Student: The target is a bacterial Bro-N domain-containing protein.

Target sequence: MDTHLAVFEGKQIRKLMHHGEWWFSVTDICTVLTESPDGGAYWRKLKQRLLEEGSQVVTFCHGLKLEASDGKKYETDCANTEGVFRIIQSIP

Starting nanobody: QVQLAESGGGLVQPGGSLRLSCSASGGFSGITGVGWYRQAPGKQRELVASIIISRSGFTNYADSVKGRFTISRDNVEKRVYLEMNNLKPEDTAVYYCNALRGGKEYWGQGTQVTVSS

Folding the sequences together gives this model.
Amino acid sequence: MDTHLAVFEGKQIRKLMHHGEWWFSVTDICTVLTESPDGGAYWRKLKQRLLEEGSQVVTFCHGLKLEASDGKKYETDCANTEGVFRIIQSIP
Amino acid sequence: QVQLAESGGGLVQPGGSLRLSCSASGGFSGITGVGWYRQAPGKQRELVASIIISRSGFTNYADSVKGRFTISRDNVEKRVYLEMNNLKPEDTAVYYCNALRGGKEYWGQGTQVTVSS
């Protein structure tokens, strides 16, 4: 599956087609929404908090291989449209 | 503690229109996003429209309702609306408003939409 780019809040996020629907990089979403220099670190802390609270939000995330800046594909937490909405709801 | 309340459901003919309204006790302060979900008999609850109200107002829609449904927010009246046009029998469901505040998820009690051929 080829990695594609989408524009979200004026910035690029990675996406791919998986099982007939688009899935978006959660760490890219976090970077854009929090303006954090490290969206991966932000997501890691948020994910831990959500799991500790017993939230079902993390169940909308799936590890999918996305192309990174080095041209290699890495397993990255991705979410479909509902999962993205659920994650965004969880950001203060 | 937030109480969400939906209104505006009803019985309409195919091709008709309805406008659903969601209110939150104390308004939407501290709520990042609001979603409209629906659940038909025997089916799983599905997200049909969402709005990010704490930012630019970004909206998203399920493919099955794109071009027919519009989600919007009115800051003056402190409501989130779902305008449903060109309704079809497959839109028949209980529609729920959803929001998160303080790490807690809230759902309204639902409003029935019935589209009969």

Tutor: All structures and binding outcomes here are computed predictions, with no experimental measurement behind them.

Student: Numbering each chain sequentially, what do the binder mutations R55Y and F58L do?

Tutor: The candidate is about level with the start by the score, so the start remains the baseline. In CDR2, Tyr55 still rests against target Leu33 but loses the hydrogen bond Arg55 makes to its backbone. Leu58 takes over from Phe58 against target Phe8. The preserved packing may explain why so little changes.

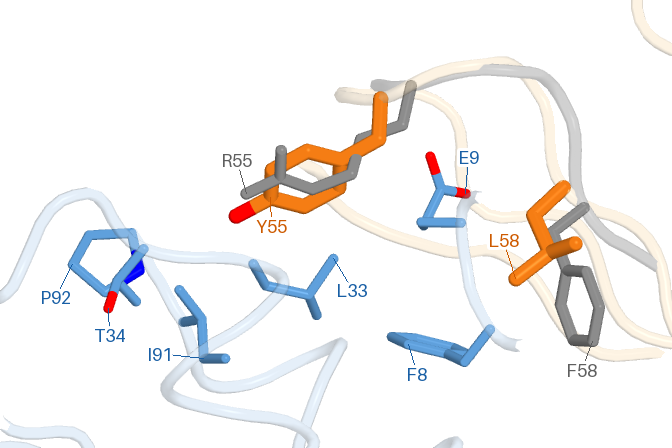
R55Y and F58L near target Phe8, Glu9 and Leu33, with old side chains gray, new ones orange and target residues blue. Each close-up shows one of several predicted models, with close polar atoms joined by dashes; the description keeps to bonds found in a majority of the models.

Student: What about S56R, also in CDR2?

Tutor: Predicted binding is essentially unchanged, and the baseline stays. Ser56 hydrogen-bonds to target Glu9, whereas Arg56 finds no lasting partner. Placing a positive charge near a glutamate does not guarantee a salt bridge.

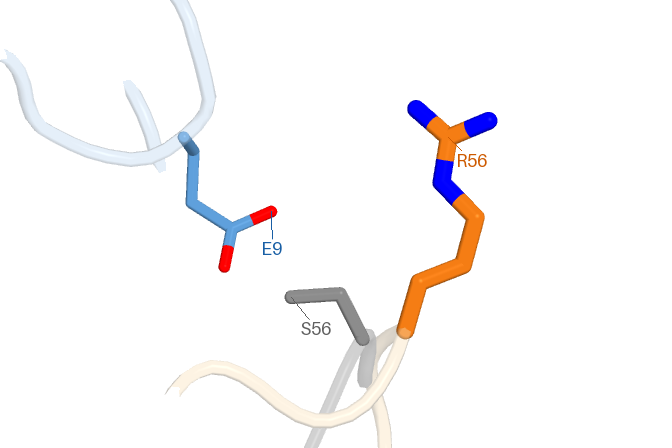
S56R beside target Glu9.

Student: And G33A in CDR1 with A99L in CDR3?

Tutor: This candidate is predicted to bind far more tightly and becomes the baseline. Gly33's backbone hydrogen bond to target Gln89 gives way to Ala33 packing against target Phe85. Binder position 99 only grazes Gln89, before and after. Elsewhere, binder Tyr37 and Ile52 gain contact with target Phe85 and Phe8, respectively, while binder Thr32 loses contact with Gln89. Better burial of those aromatic rings is a plausible cause, though neither mutation can be credited alone.

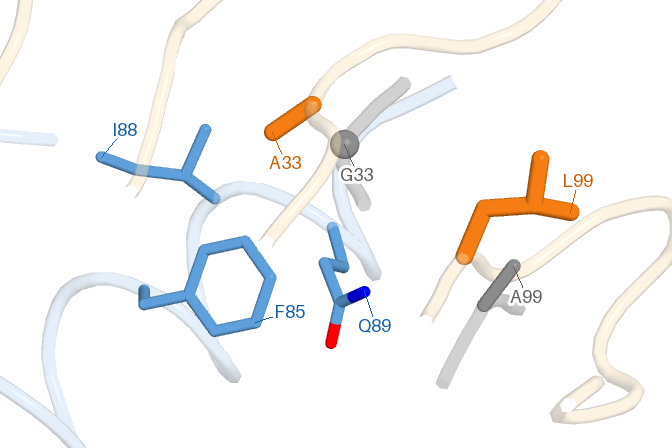
G33A and A99L with target Phe85, Ile88 and Gln89.

Student: How does S56K fare?

Tutor: It is inferior by the score and is dropped. Lys56 gives up serine's hydrogen bond to target Glu9 and makes no stable contact in return. That may be the cost, but arginine loses the same bond without a clear penalty on the earlier baseline, so the explanation is incomplete.

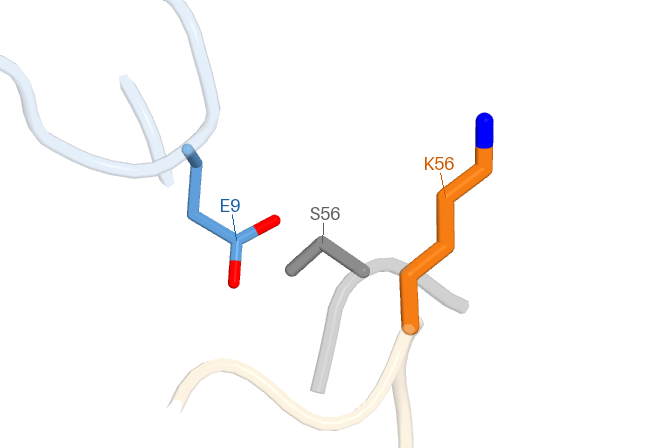
S56K beside target Glu9.

Student: What happens with T32I in CDR1?

Tutor: Predicted binding is far weaker. Both side chains lie against target Ile88, but only Thr32 hydrogen-bonds to the backbone of target Ile91. Isoleucine has no hydroxyl, and the result suggests that this spot needs a polar group as well as packing.

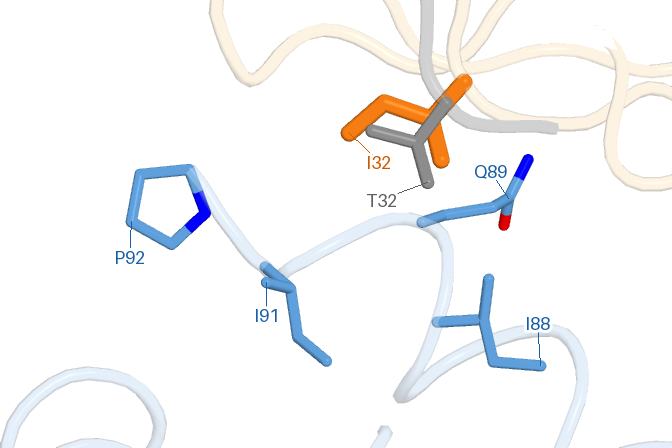
T32I with target Ile88, Ile91 and Pro92.

Student: And T32M together with L100S?

Tutor: The pair is inferior to the baseline by the score. Met32 touches target Ile88 and Ile91, but again the hydrogen bond disappears. In CDR3, Ser100 keeps leucine's contact with target Gln89 and loses the one with Ser90. Binder Arg55 and Asn60 newly touch target Glu9 and Thr81, respectively, apparently without compensating. Either mutation could be responsible.

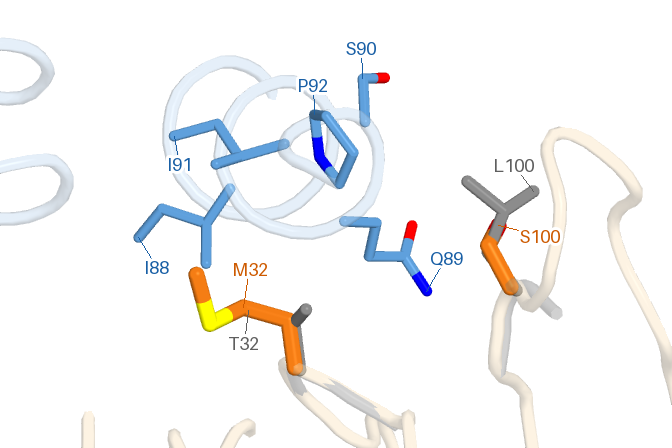
T32M and L100S with target Ile88, Gln89, Ser90 and Ile91.

Student: What comes of T32R, I52V and F58D?

Tutor: They are predicted to bind more tightly, and all three join the baseline. Arg32 keeps the packing against target Ile88 and hydrogen-bonds to the backbone of Pro92 as well as Ile91, which suits a long side chain tipped with donors. Val52 stays on target Phe8 and trades Ile88 for Glu9.

Asp58 retains phenylalanine's contact with Phe8 and adds packing and backbone-mediated hydrogen bonds with Glu9, despite their like charges. Binder Ser56 now touches Glu9 without a hydrogen bond, and binder Asn60 meets target Thr81. The new hydrogen bonds may drive the gain, but each mutation's share is unknown.

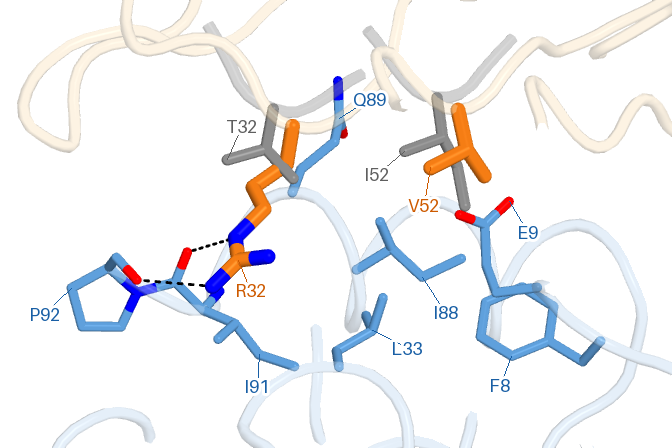
T32R and I52V with target Phe8, Glu9, Ile88, Ile91 and Pro92.

Student: What if R32T is combined with G35D and S50G?

Tutor: That candidate is far inferior by the score, and its placement on the target is too uncertain to read contacts. In the baseline, Arg32 bonds to the target backbone, Ser50 sits against target Phe85, and Gly35 just brushes that ring. An aspartate there might bury a charge, but that is only an inference.

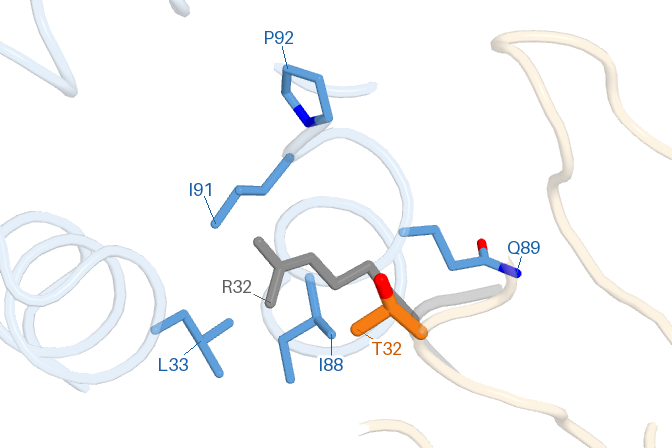
R32T laid onto the baseline's pose, with target Ile88, Ile91 and Pro92.

Student: How about D58R with E105W?

Tutor: Binding is predicted to be far weaker, and no reliable complex emerges. The mutations remove both Asp58, a partner of target Glu9, and the salt bridge from CDR3's Glu105 to target Arg86. Tryptophan cannot replace that charge pairing, though either change could matter.

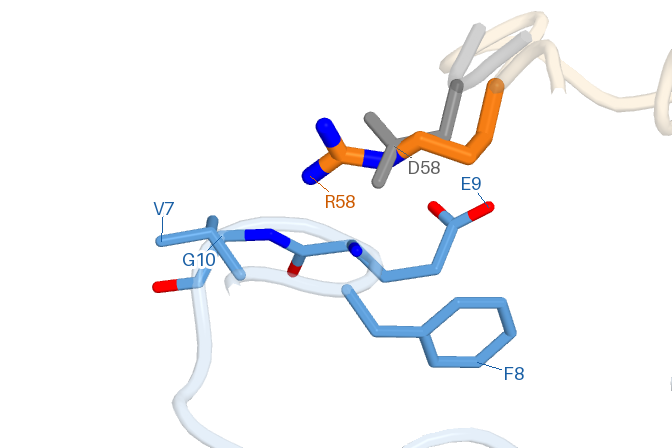
D58R with target Val7, Phe8, Glu9 and Gly10.

Student: What does L100V do alone?

Tutor: It is superior by the score, so Val100 enters the baseline. Leucine and valine both pack against target Gln89, so the contacts do not explain the gain. The shorter, less flexible valine may simply fit more easily.

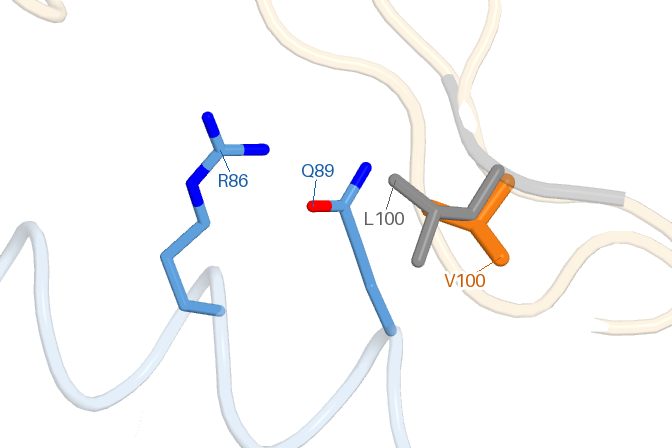
L100V with target Arg86 and Gln89.

Student: And A33L in the binder?

Tutor: The candidate is predicted to bind far more weakly, with no trustworthy bound arrangement. Ala33 already lies against target Phe85, so a space that suits a methyl group is probably too tight for leucine.

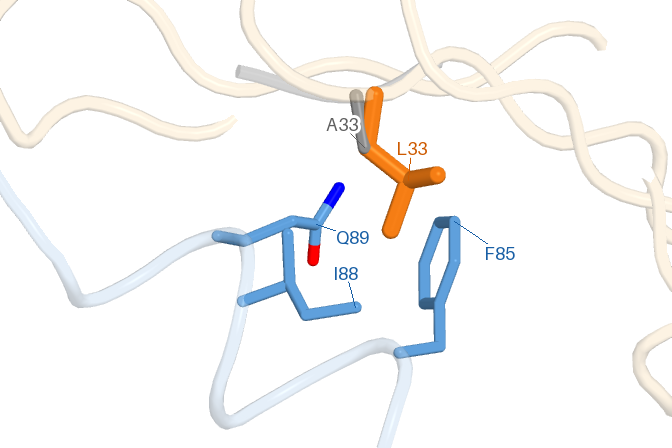
A33L with target Phe85, Ile88 and Gln89.

Student: What about G35Q, V52T and G57V together?

Tutor: By the score they are far inferior, and the binder cannot be placed with confidence. In the baseline, Val52 contacts target Phe8 and Glu9, while Gly35 and Gly57 skim target Phe85 and Glu9, respectively. Replacing the glycines could crowd the interface or strain the backbone, and threonine adds polarity beside an aromatic ring. These possibilities cannot be separated.

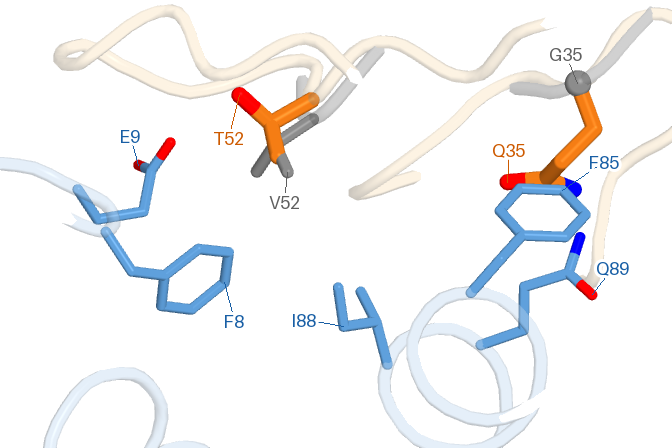
V52T and G35Q laid onto the baseline's pose, with target Phe8, Glu9 and Phe85.

Student: How do N98E and V100Y in CDR3 compare with the baseline?

Tutor: They are predicted to bind more weakly. Asn98 hydrogen-bonds to target Arg86 and Gln89, but Glu98 keeps only Gln89, despite a charge that could attract arginine. Tyr100 touches Gln89 as valine does. Binder Tyr37 also loses its hydrogen bond to target Glu82, so a disturbed polar network is a reasonable guess.

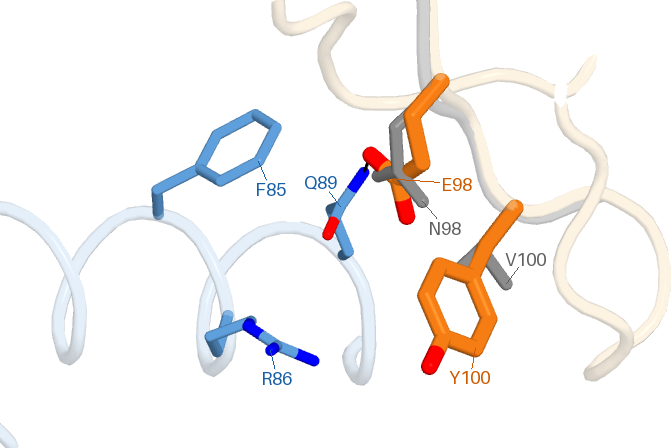
N98E and V100Y with target Phe85, Arg86 and Gln89.

Student: What does S50G do by itself?

Tutor: It is inferior by the score. Ser50 in CDR2 presses against target Phe85, which glycine hardly reaches. Binder Ala33 gains a backbone hydrogen bond to target Gln89, but framework Tyr37 loses its bonds to target Glu82 and Arg86. This small side chain seems to help seat the surrounding interface.

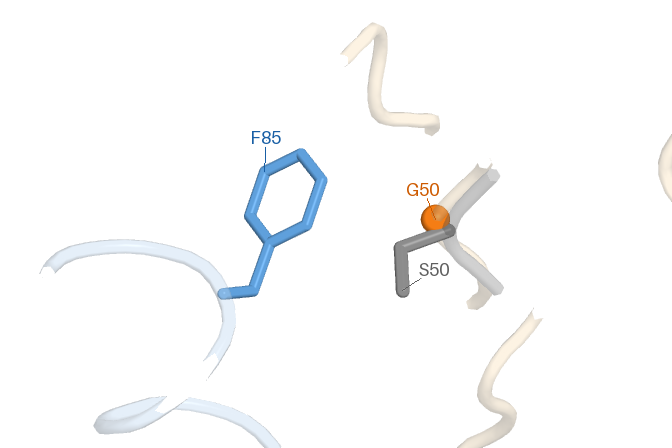
S50G beside target Phe85.

Student: And S54K with V100A?

Tutor: Far weaker binding is predicted. Ser54 in CDR2 hydrogen-bonds to target Glu9, whereas Lys54 scarcely meets it, and binder Ser56 loses its contact there too. Ala100 still touches target Gln89, with less surface to offer than valine. The losses cluster around Glu9, but neither mutation is tested alone.

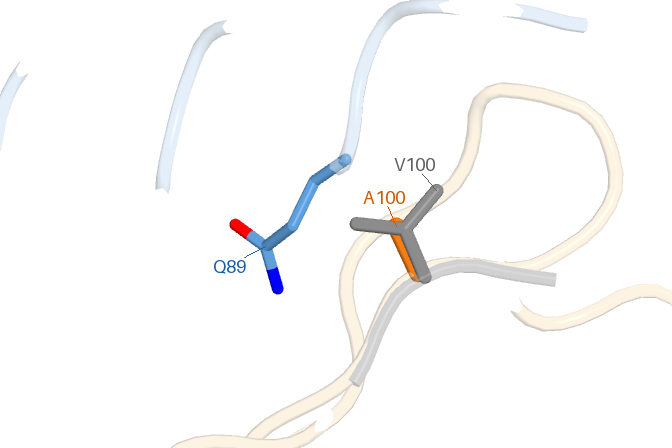
V100A beside target Gln89.

Student: What happens with S56I, G57H and V100E?

Tutor: This candidate is far inferior by the score and yields no dependable binding geometry. In the baseline, Ser56 and, faintly, Gly57 touch target Glu9, while Val100 rests on target Gln89. Extra bulk in CDR2 or a charge in place of valine could each be disruptive.

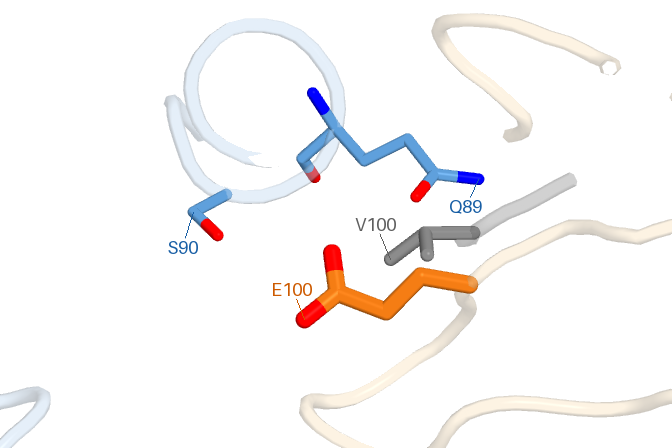
V100E with target Gln89 and Ser90.

Student: Which design is best overall?

Tutor: The one carrying T32R, G33A, I52V, F58D, A99L and L100V. It is predicted to bind far more tightly than the start, and its interface is modeled with confidence.

Its sequence is: QVQLAESGGGLVQPGGSLRLSCSASGGFSGIRAVGWYRQAPGKQRELVASIVISRSGDTNYADSVKGRFTISRDNVEKRVYLEMNNLKPEDTAVYYCNLVRGGKEYWGQGTQVTVSS

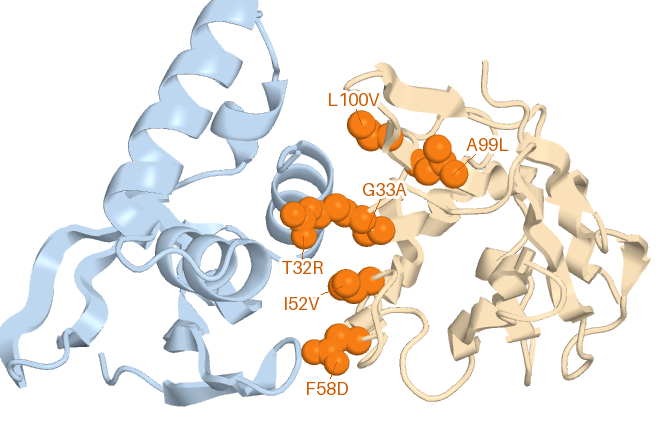
The final complex, with the target pale blue, the binder pale orange and side chains that differ from the start as orange spheres.

Student: So what does this target want from a binder?

Tutor: The predictions favor a close fit around target Phe85, with small Ala33 and Ser50 alongside the binder's framework Tyr37 and Leu47. At binder position 32, they favor a side chain that both packs against target Ile88 and donates hydrogen bonds to the nearby backbone, as arginine does.

The target helix also offers polar partners: binder Tyr37 bonds to Glu82 and Arg86, binder Asn98 bonds to Arg86 and Gln89, and binder Glu105 pairs with Arg86. Compact valine suits binder position 100, against Gln89. Around target Phe8 and Glu9, the favored design uses short binder side chains: Val52 and Ser56 for packing, Ser54 and Asp58 for hydrogen bonds.

In the binder, the predictions argue against bulk at 33, a purely hydrophobic residue at 32 and glycine at 50. No candidate adding a positive charge near target Glu9 comes out ahead. Keeping binder Gly35 and Gly57 also looks prudent, though that evidence comes only from combined mutations.